Researcher: A tyrosine on a loop marks one side of this site on the bacterial small ribosomal subunit protein bS6, beside a sheet bearing hydrophobic side chains. The binder is an 85-residue minibinder.

Target sequence: MNFYENIAIIDPALSDEEIEAAAQKINDLIVKADGEVLKEDRWGRKKLAYELNRKTQGYYILYTFKAPSTCIKKLEDFYKIYDPVFKYMVIKLEKNQIAALMNELRKSAEPVAESVAEPVAEPVTEEAVESAEGV

Starting binder: QAALIRGELTPEELIDFVYAAPSFVLDELGVEPESVDELDEAVDRYPGDPRRKRLYRQFRRLAEEAGVTREEYEEGLRAYRRRRQ

The predicted pose of the binder on its target:
């Protein structure tokens, strides 16, 4: 299992519904290849420095995911025939980037649910759980 | 085993990735850098999503490894600024 970032540039002339469908197809492909999408960031329509395929903009989506390395060839093969995505890049994350990502994900996933329904009397000296329950 | 998909990426295409990442930084900060060094400083000072800064740096590194020159970066910035007008 490796951690990857994939930036897909989608035809900006597509409707929001068509862009959503394209995003869903990419997500589904990663999952079918035994991957897990950890985060999906919609950057929206961005200007290009250099025109590509007569386009001056692109709709950018960033996927952060973990998957076996075989997933990357499947993504590449899909992008070769999938016209809505006209450019892409896949980056393998390094150890320090993975550590930062995992810390980020852990913080956003801190649950309140560690058994506290109301503010706890002790100071919520949360190093994970207590702060979440101190909600 | 790094699966960096670089096939069919020209220097110009790499430059498009490089400048896409900071576009939201520049819009939120309201600045128009006149050099790559000024752009790097603006991205470094950006208080928003740290992933956008990391991606910019990764794209810069990938372009440098592919042989994109300083002059090509500076021309890319000028082209990008013209497009934003």
């Amino acid at each position: 299992m490796n951690f990857y970032e994939n930036i897909a540039i989608i035809d900006p002339a597509l409707s929001d519904e068509e862009i959503e469908a394209a995003a869903q197809k990419i997500n589904d492909l990663i999952v079918k290849a035994d991957g897990e999408v950890l985060k999906e960031d919609r950057w929206g329509r961005k200007k290009l420095a250099y025109e590509l395929n007569r386009k001056t903009q692109g709709y950018y989506i960033l996927y952060t995911f973990k998957a076996p390395s075989t997933c990357i060839k499947k993504l590449e093969d899909f992008y070769k025939i999938y016209d809505p995505v006209f450019k892409y890049m896949v980056i393998k994350l390094e150890k320090n980037q993975i550590a930062a990502l995992m810390n980020e994900l852990r913080k956003s996933a801190e649950p309140v649910a560690e058994s506290v329904a109301e503010p706890v009397a002790e100071p919520v000296t949360e190093e994970a759980v207590e702060s979440a329950e101190g909600v | 085993q790094a699966a960096l998909i670089r096939g069919e990426l020209t220097p110009e295409e790499l430059i498009d990735f490089v400048y896409a990442a900071p576009s939201f930084v520049l819009d939120e900060l309201g600045v128009e850098p006149e050099s790559v060094d000024e752009l790097d400083e603006a991205v470094d000072r950006y208080p928003g999503d740290p992933r956008r800064k990391r991606l910019y740096r990764q794209f810069r590194r990938l372009a440098e490894e592919a042989g994109v020159t300083r002059e090509e970066y500076e021309e890319g910035l000028r082209a990008y600024r013209r497009r934003r007008q």

Modeller: That tyrosine is the target's Y50, and the binder's first and fourth helices meet around it. Every structure and change in binding discussed here is inferred by computation, not measured.

Researcher: Take binder mutations D16I, R54Q, L55A and R83P together. D16, in helix 1, packs against target L48 and Y50 and hydrogen-bonds to the A49 and Y50 backbone. In helix 3, R54 pairs with target E5, and L55 touches W43 and L62. R83, in helix 4, bonds to the target's L48 and A49 backbone.

Modeller: Computed binding goes down sharply, and no reliable complex emerges. Several contacts are at stake together, so no single mutation can be blamed.

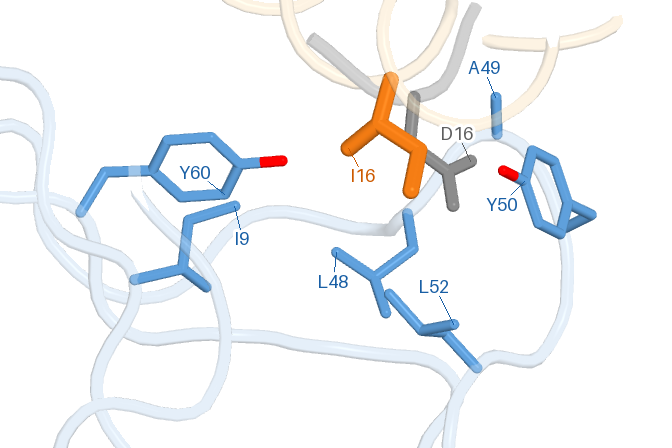
D16I near target L48, A49 and Y50, with the old side chain gray, the new one orange and target residues blue. Only one of the repeated predictions is pictured each time, with dashes for its possible hydrogen bonds; the text counts only contacts that most of the models share.

Researcher: What about D16F alone, replacing that link to the Y50 loop with an aromatic ring?

Modeller: Computed binding goes down, leaving the pose uncertain. Phenylalanine's side chain cannot hydrogen-bond to the loop backbone as aspartate does, and its bulk may crowd the site.

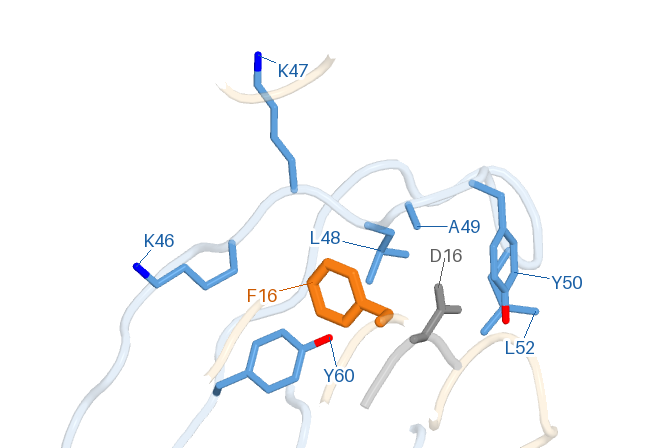
D16F with target L48, A49, Y50 and Y60.

Researcher: Another mutant combines D16V, F17W, E75I and R83N. Besides the loop contacts of D16 and R83, binder F17 in helix 1 rests against target I7, I9, K87, Y88 and M89, while E75 in helix 4 grazes Y50.

Modeller: There is a large drop in computed binding, with no dependable pose. Valine lacks a polar group and tryptophan needs extra room, but these possible causes cannot be separated from the other mutations.

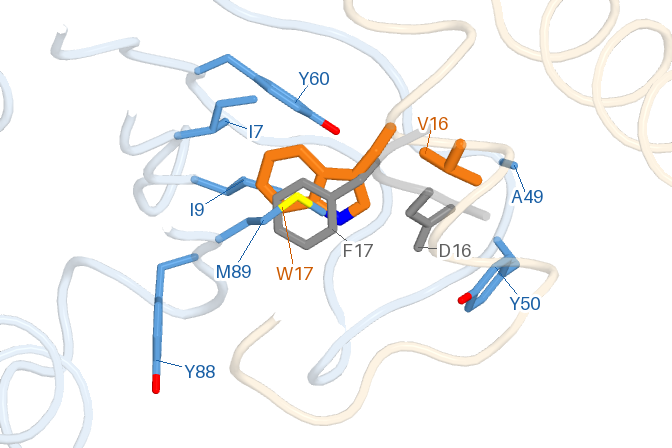
F17W and D16V with target I7, I9, Y50 and M89.

Researcher: How does A21L fare? This helix 1 alanine lies against target W43.

Modeller: Computed binding goes down, and the binder's placement is unclear. The helix probably sits too close to the tryptophan ring to accommodate leucine.

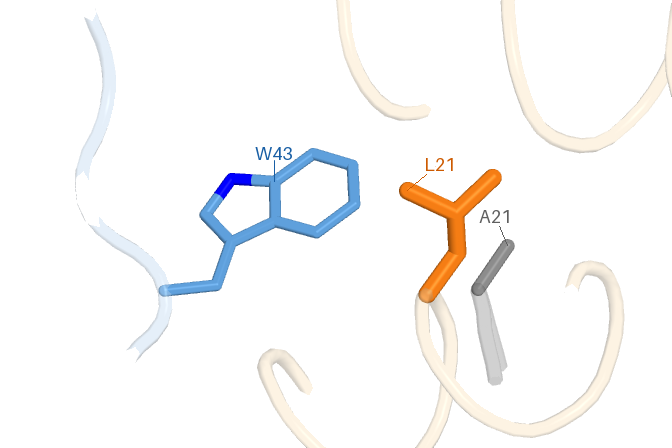
A21L beside target W43.

Researcher: And D16R, putting a long, positive side chain where aspartate meets the A49 and Y50 backbone?

Modeller: Computed binding falls steeply, without a trustworthy complex. Arginine's side chain donates hydrogen bonds, whereas this backbone likely wants an acceptor at short reach.

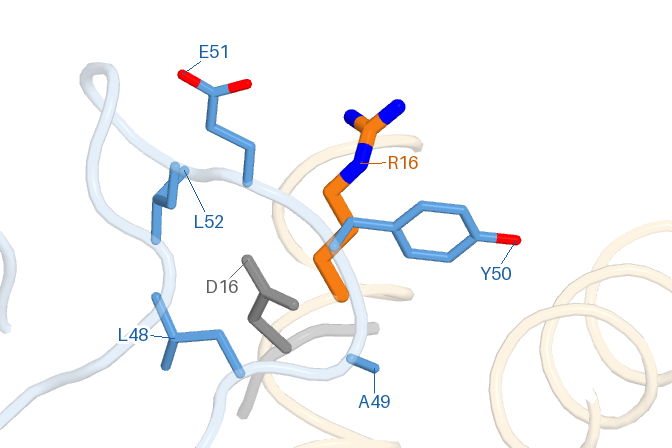
D16R with target L48, A49, Y50 and E51.

Researcher: Consider Q1Y, L9M, F17H and F59M. In the binder's opening loop, Q1 brushes target K92 and L9 touches K87. F17 covers the sheet, alongside helix 3's F59, which contacts I7, M89 and I91.

Modeller: Computed binding goes down a long way, and the pose is unresolved. Replacing both phenylalanines plausibly weakens the hydrophobic center, though no mutation is isolated here.

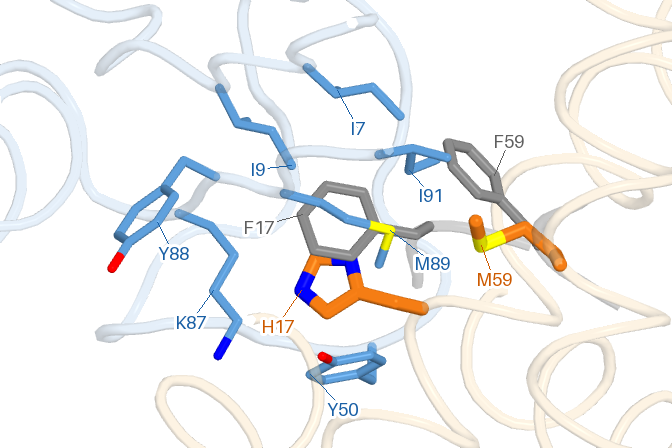
F17H and F59M with target I7, I9, M89 and I91.

Researcher: What does R52E do? That helix 3 arginine makes only glancing contact with target W43.

Modeller: It sends computed binding far down, with no convincing pose. So faint a contact doesn't explain this. The charge reversal might disturb the binder's own fold or its attraction to the target.

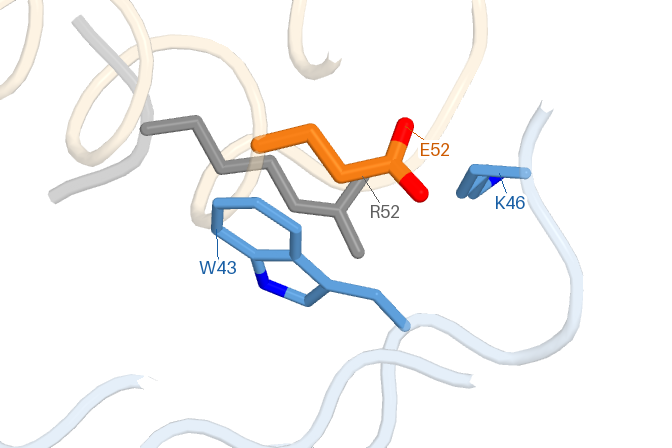
R52E near target W43 and K46.

Researcher: Now D16N, exchanging the aspartate at target L48, A49 and Y50 for its amide.

Modeller: Computed binding goes up, and this mutant replaces the starting binder as the current lead. N16 keeps the packing and backbone hydrogen bonds. Unlike the other substitutes at this position, it preserves aspartate's shape and an accepting oxygen, and a neutral group may cost less to bury.

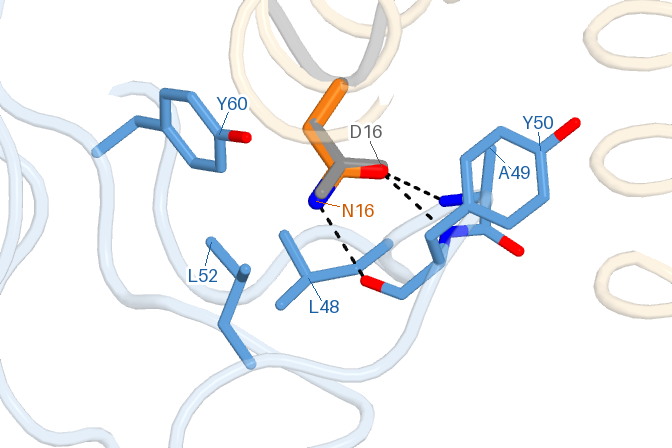
D16N with target L48, A49 and Y50.

Researcher: On that lead, what about R54T? The arginine forms a salt bridge with target E5 and leans on Q97.

Modeller: Computed binding stays about level, so the mutation is not kept. T54 has no lasting target contact, while binder R6 picks up V90. The salt bridge appears dispensable, or its loss is offset.

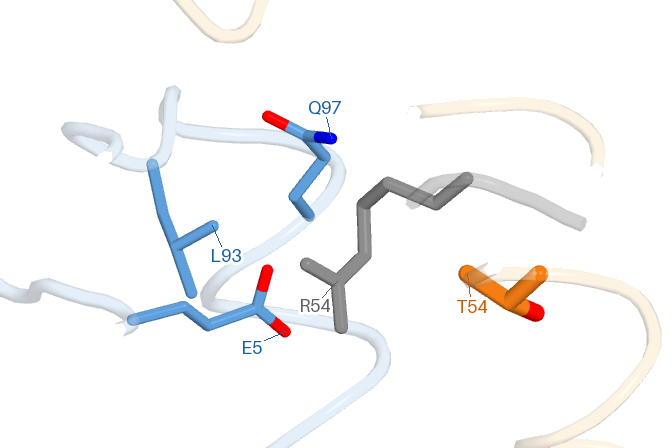
R54T with target E5, L93 and Q97.

Researcher: And I5L, in the opening loop? In the current lead, I5 only skims target Y88 and M89.

Modeller: There is little change in computed binding, and I5 stays. Leucine packs against Y88 and V90, but binder L9 leaves K87, so the loop may simply trade contacts.

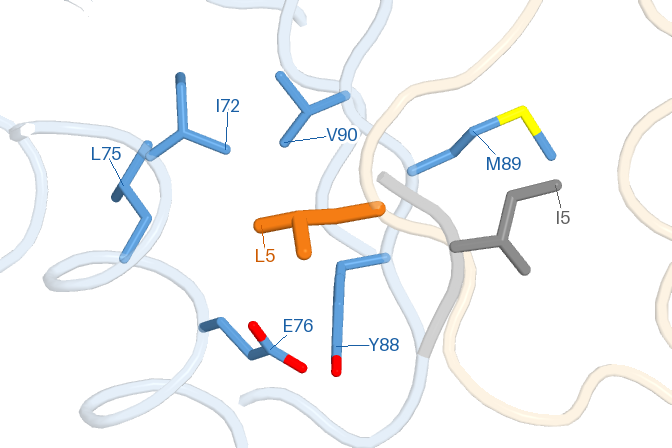
I5L with target Y88, M89 and V90.

Researcher: What happens with L62I? The binder's L62, in helix 3, touches target I91.

Modeller: Computed binding goes up, making this the current lead, with N16 retained. Isoleucine reaches M89 as well as I91. Branching nearer the backbone presumably fits this hydrophobic patch more closely.

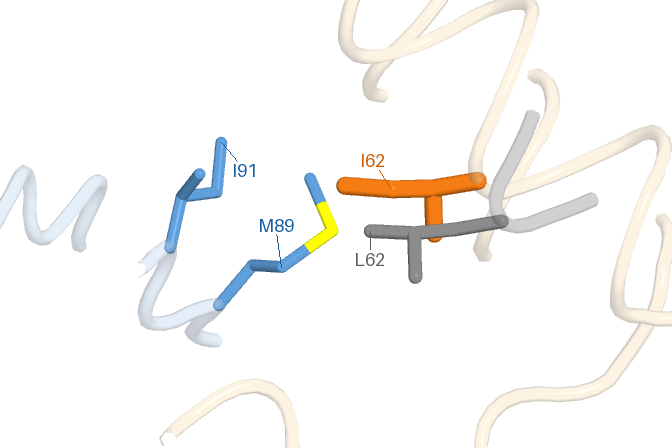
L62I with target M89 and I91.

Researcher: How about the same swap in the opening loop, L4I? That leucine has only marginal contact with target V90 and I91.

Modeller: Computed binding is essentially unchanged, and the lead keeps L4. Isoleucine meets I72 and forms a backbone hydrogen bond with V90, while binder L55 gains target L62. These additions bring no evident benefit.

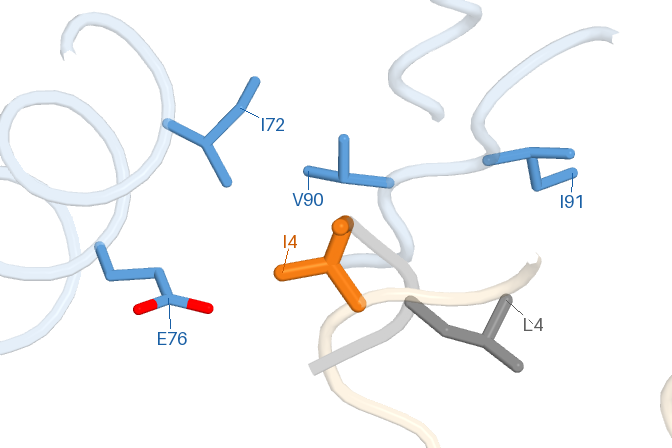
L4I with target I72, V90 and I91.

Researcher: Take R83F by itself. In the current lead, R83 packs against target K47 and T56, bonds to K47 through its own backbone, and to L48's backbone through its side chain.

Modeller: Down goes computed binding. F83 keeps the K47 contacts but loses T56 and L48. Elsewhere, binder I5 gains a backbone bond to V90, and S23 leaves K46. A rigid ring may fit poorly against this loop.

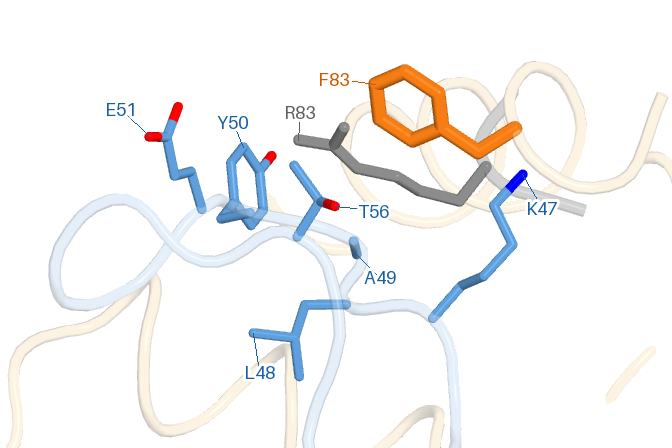
R83F with target K47, L48 and T56.

Researcher: And R83A, trimming that same arginine at K47, L48 and T56 to a methyl group?

Modeller: Computed binding goes up substantially, and A83 joins the current lead. Only its backbone bond to K47 remains. Binder A3 gains a backbone bond to K92, L4 meets M89, and R54 trades Q97 for a salt bridge with E104, while S23 leaves K46. Since phenylalanine and alanine both give up arginine's side-chain bond, size is the likelier difference: less bulk may let the whole binder settle.

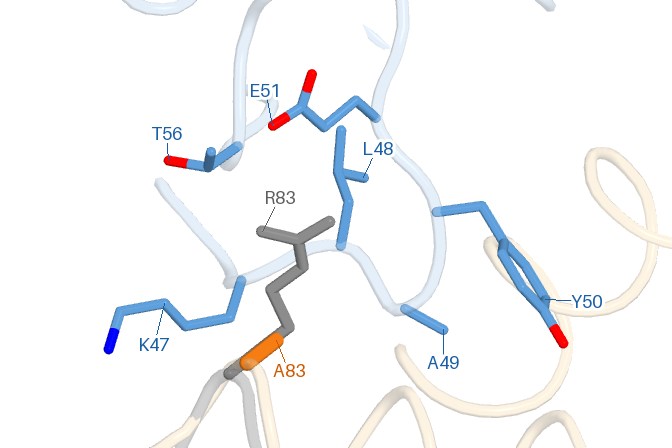
R83A with target K47, L48 and T56.

Researcher: What about R6Y, in the opening loop? R6 now lies against target E76 and forms a salt bridge with it.

Modeller: Computed binding goes down. Y6 finds no stable partner. Binder E13 and I62 gain packing, but the A3 bond to K92, the L4 contact with M89 and the Q58 bond to E5 disappear. In this setting, the loop seems to lose an anchor without finding another.

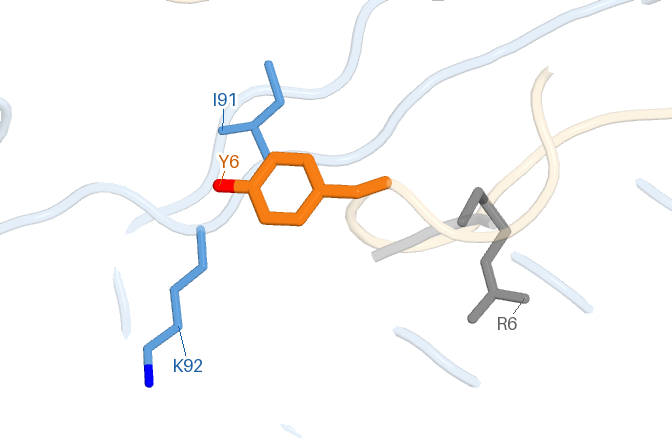
R6Y near target I91 and K92, with the old binder laid onto the new pose.

Researcher: And A79L? This helix 4 alanine sits against target A49 and Y50.

Modeller: The result is lower computed binding. Leucine touches the same residues, and binder E13 and I62 gain packing, but Q58 loses its bond to E5. The extra bulk may nudge the binder out of position.

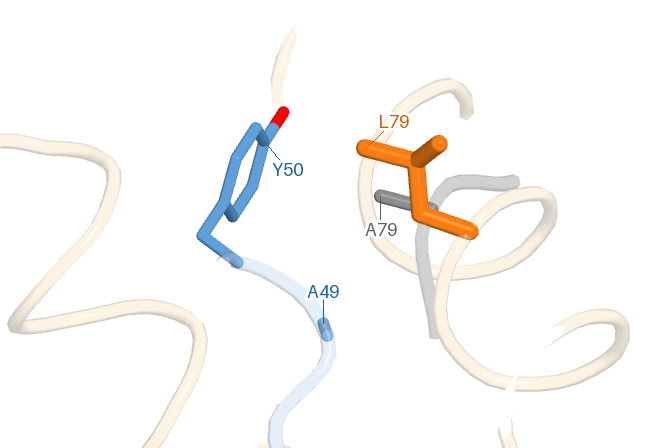
A79L with target A49 and Y50.

Researcher: Suppose R6Y comes with E13D, L55I and Q58L. R6 pairs with target E76, and helix 1's E13 with K87. In helix 3, L55 touches target W43 and L62, while Q58 bonds to E5 and packs against I91.

Modeller: Computed binding goes up, and all these mutations enter the current lead. Y6 now packs against I72, E76 and V90, with a backbone bond to V90. D13 keeps the salt bridge, I55 adds E5, and L58 lies against E5, I91 and Q97. Binder L4 takes over A3's bond to K92 and leaves M89, G7 bonds to E76, and N16 loses a backbone bond to Y60. R6Y alone lowers computed binding, so its companions may help seat the loop or outweigh its cost. None earns individual credit.

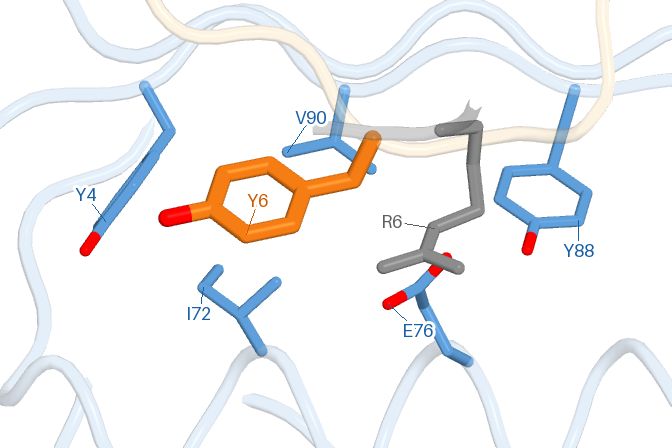
R6Y with target I72, E76, Y88 and V90.

Researcher: Which design comes out best overall?

Modeller: That one, carrying R6Y, E13D, D16N, L55I, Q58L, L62I and R83A. Its computed binding is far above the starting binder's, and its interface is predicted with confidence.

Final binder: QAALIYGELTPEDLINFVYAAPSFVLDELGVEPESVDELDEAVDRYPGDPRRKRIYRLFRRIAEEAGVTREEYEEGLRAYRRARQ

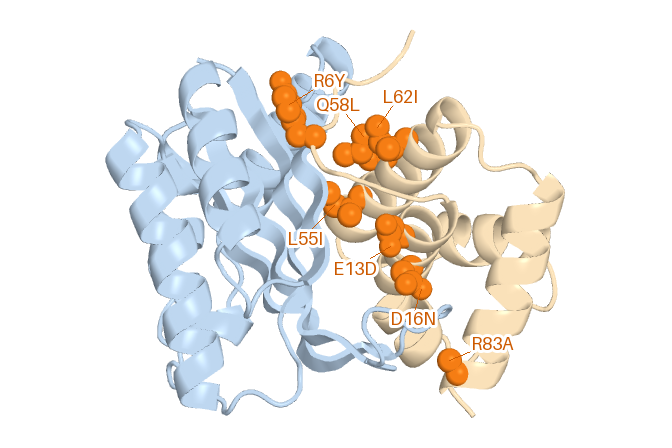
The final complex, with the target pale blue, the binder pale orange and side chains that differ from the start as orange spheres.

Researcher: What does this target want from a binder?

Modeller: At the target's Y50 loop, the predictions favor a short hydrogen-bond acceptor at binder position 16, asparagine above aspartate, with alanine at 79 and 83. Target W43 likewise suits a small residue at 21.

Over the sheet's I7, I9, M89 and I91, they favor hydrophobic cover from F17, F59 and I62, although the phenylalanines are only ever changed alongside other residues. Y6, I55 and L58 are supported as a group with D13, and the opening loop's backbone pairs with target V90 and K92. Around the rim, binder D13 meets K87, R51 meets D41, and R54 meets E5 and E104, though R54 looks replaceable in an earlier lead.

The predictions argue against hydrophobic or long, positive side chains at 16, bulk at 21, 79 or 83, glutamate at 52, and tyrosine at 6 without its accompanying mutations.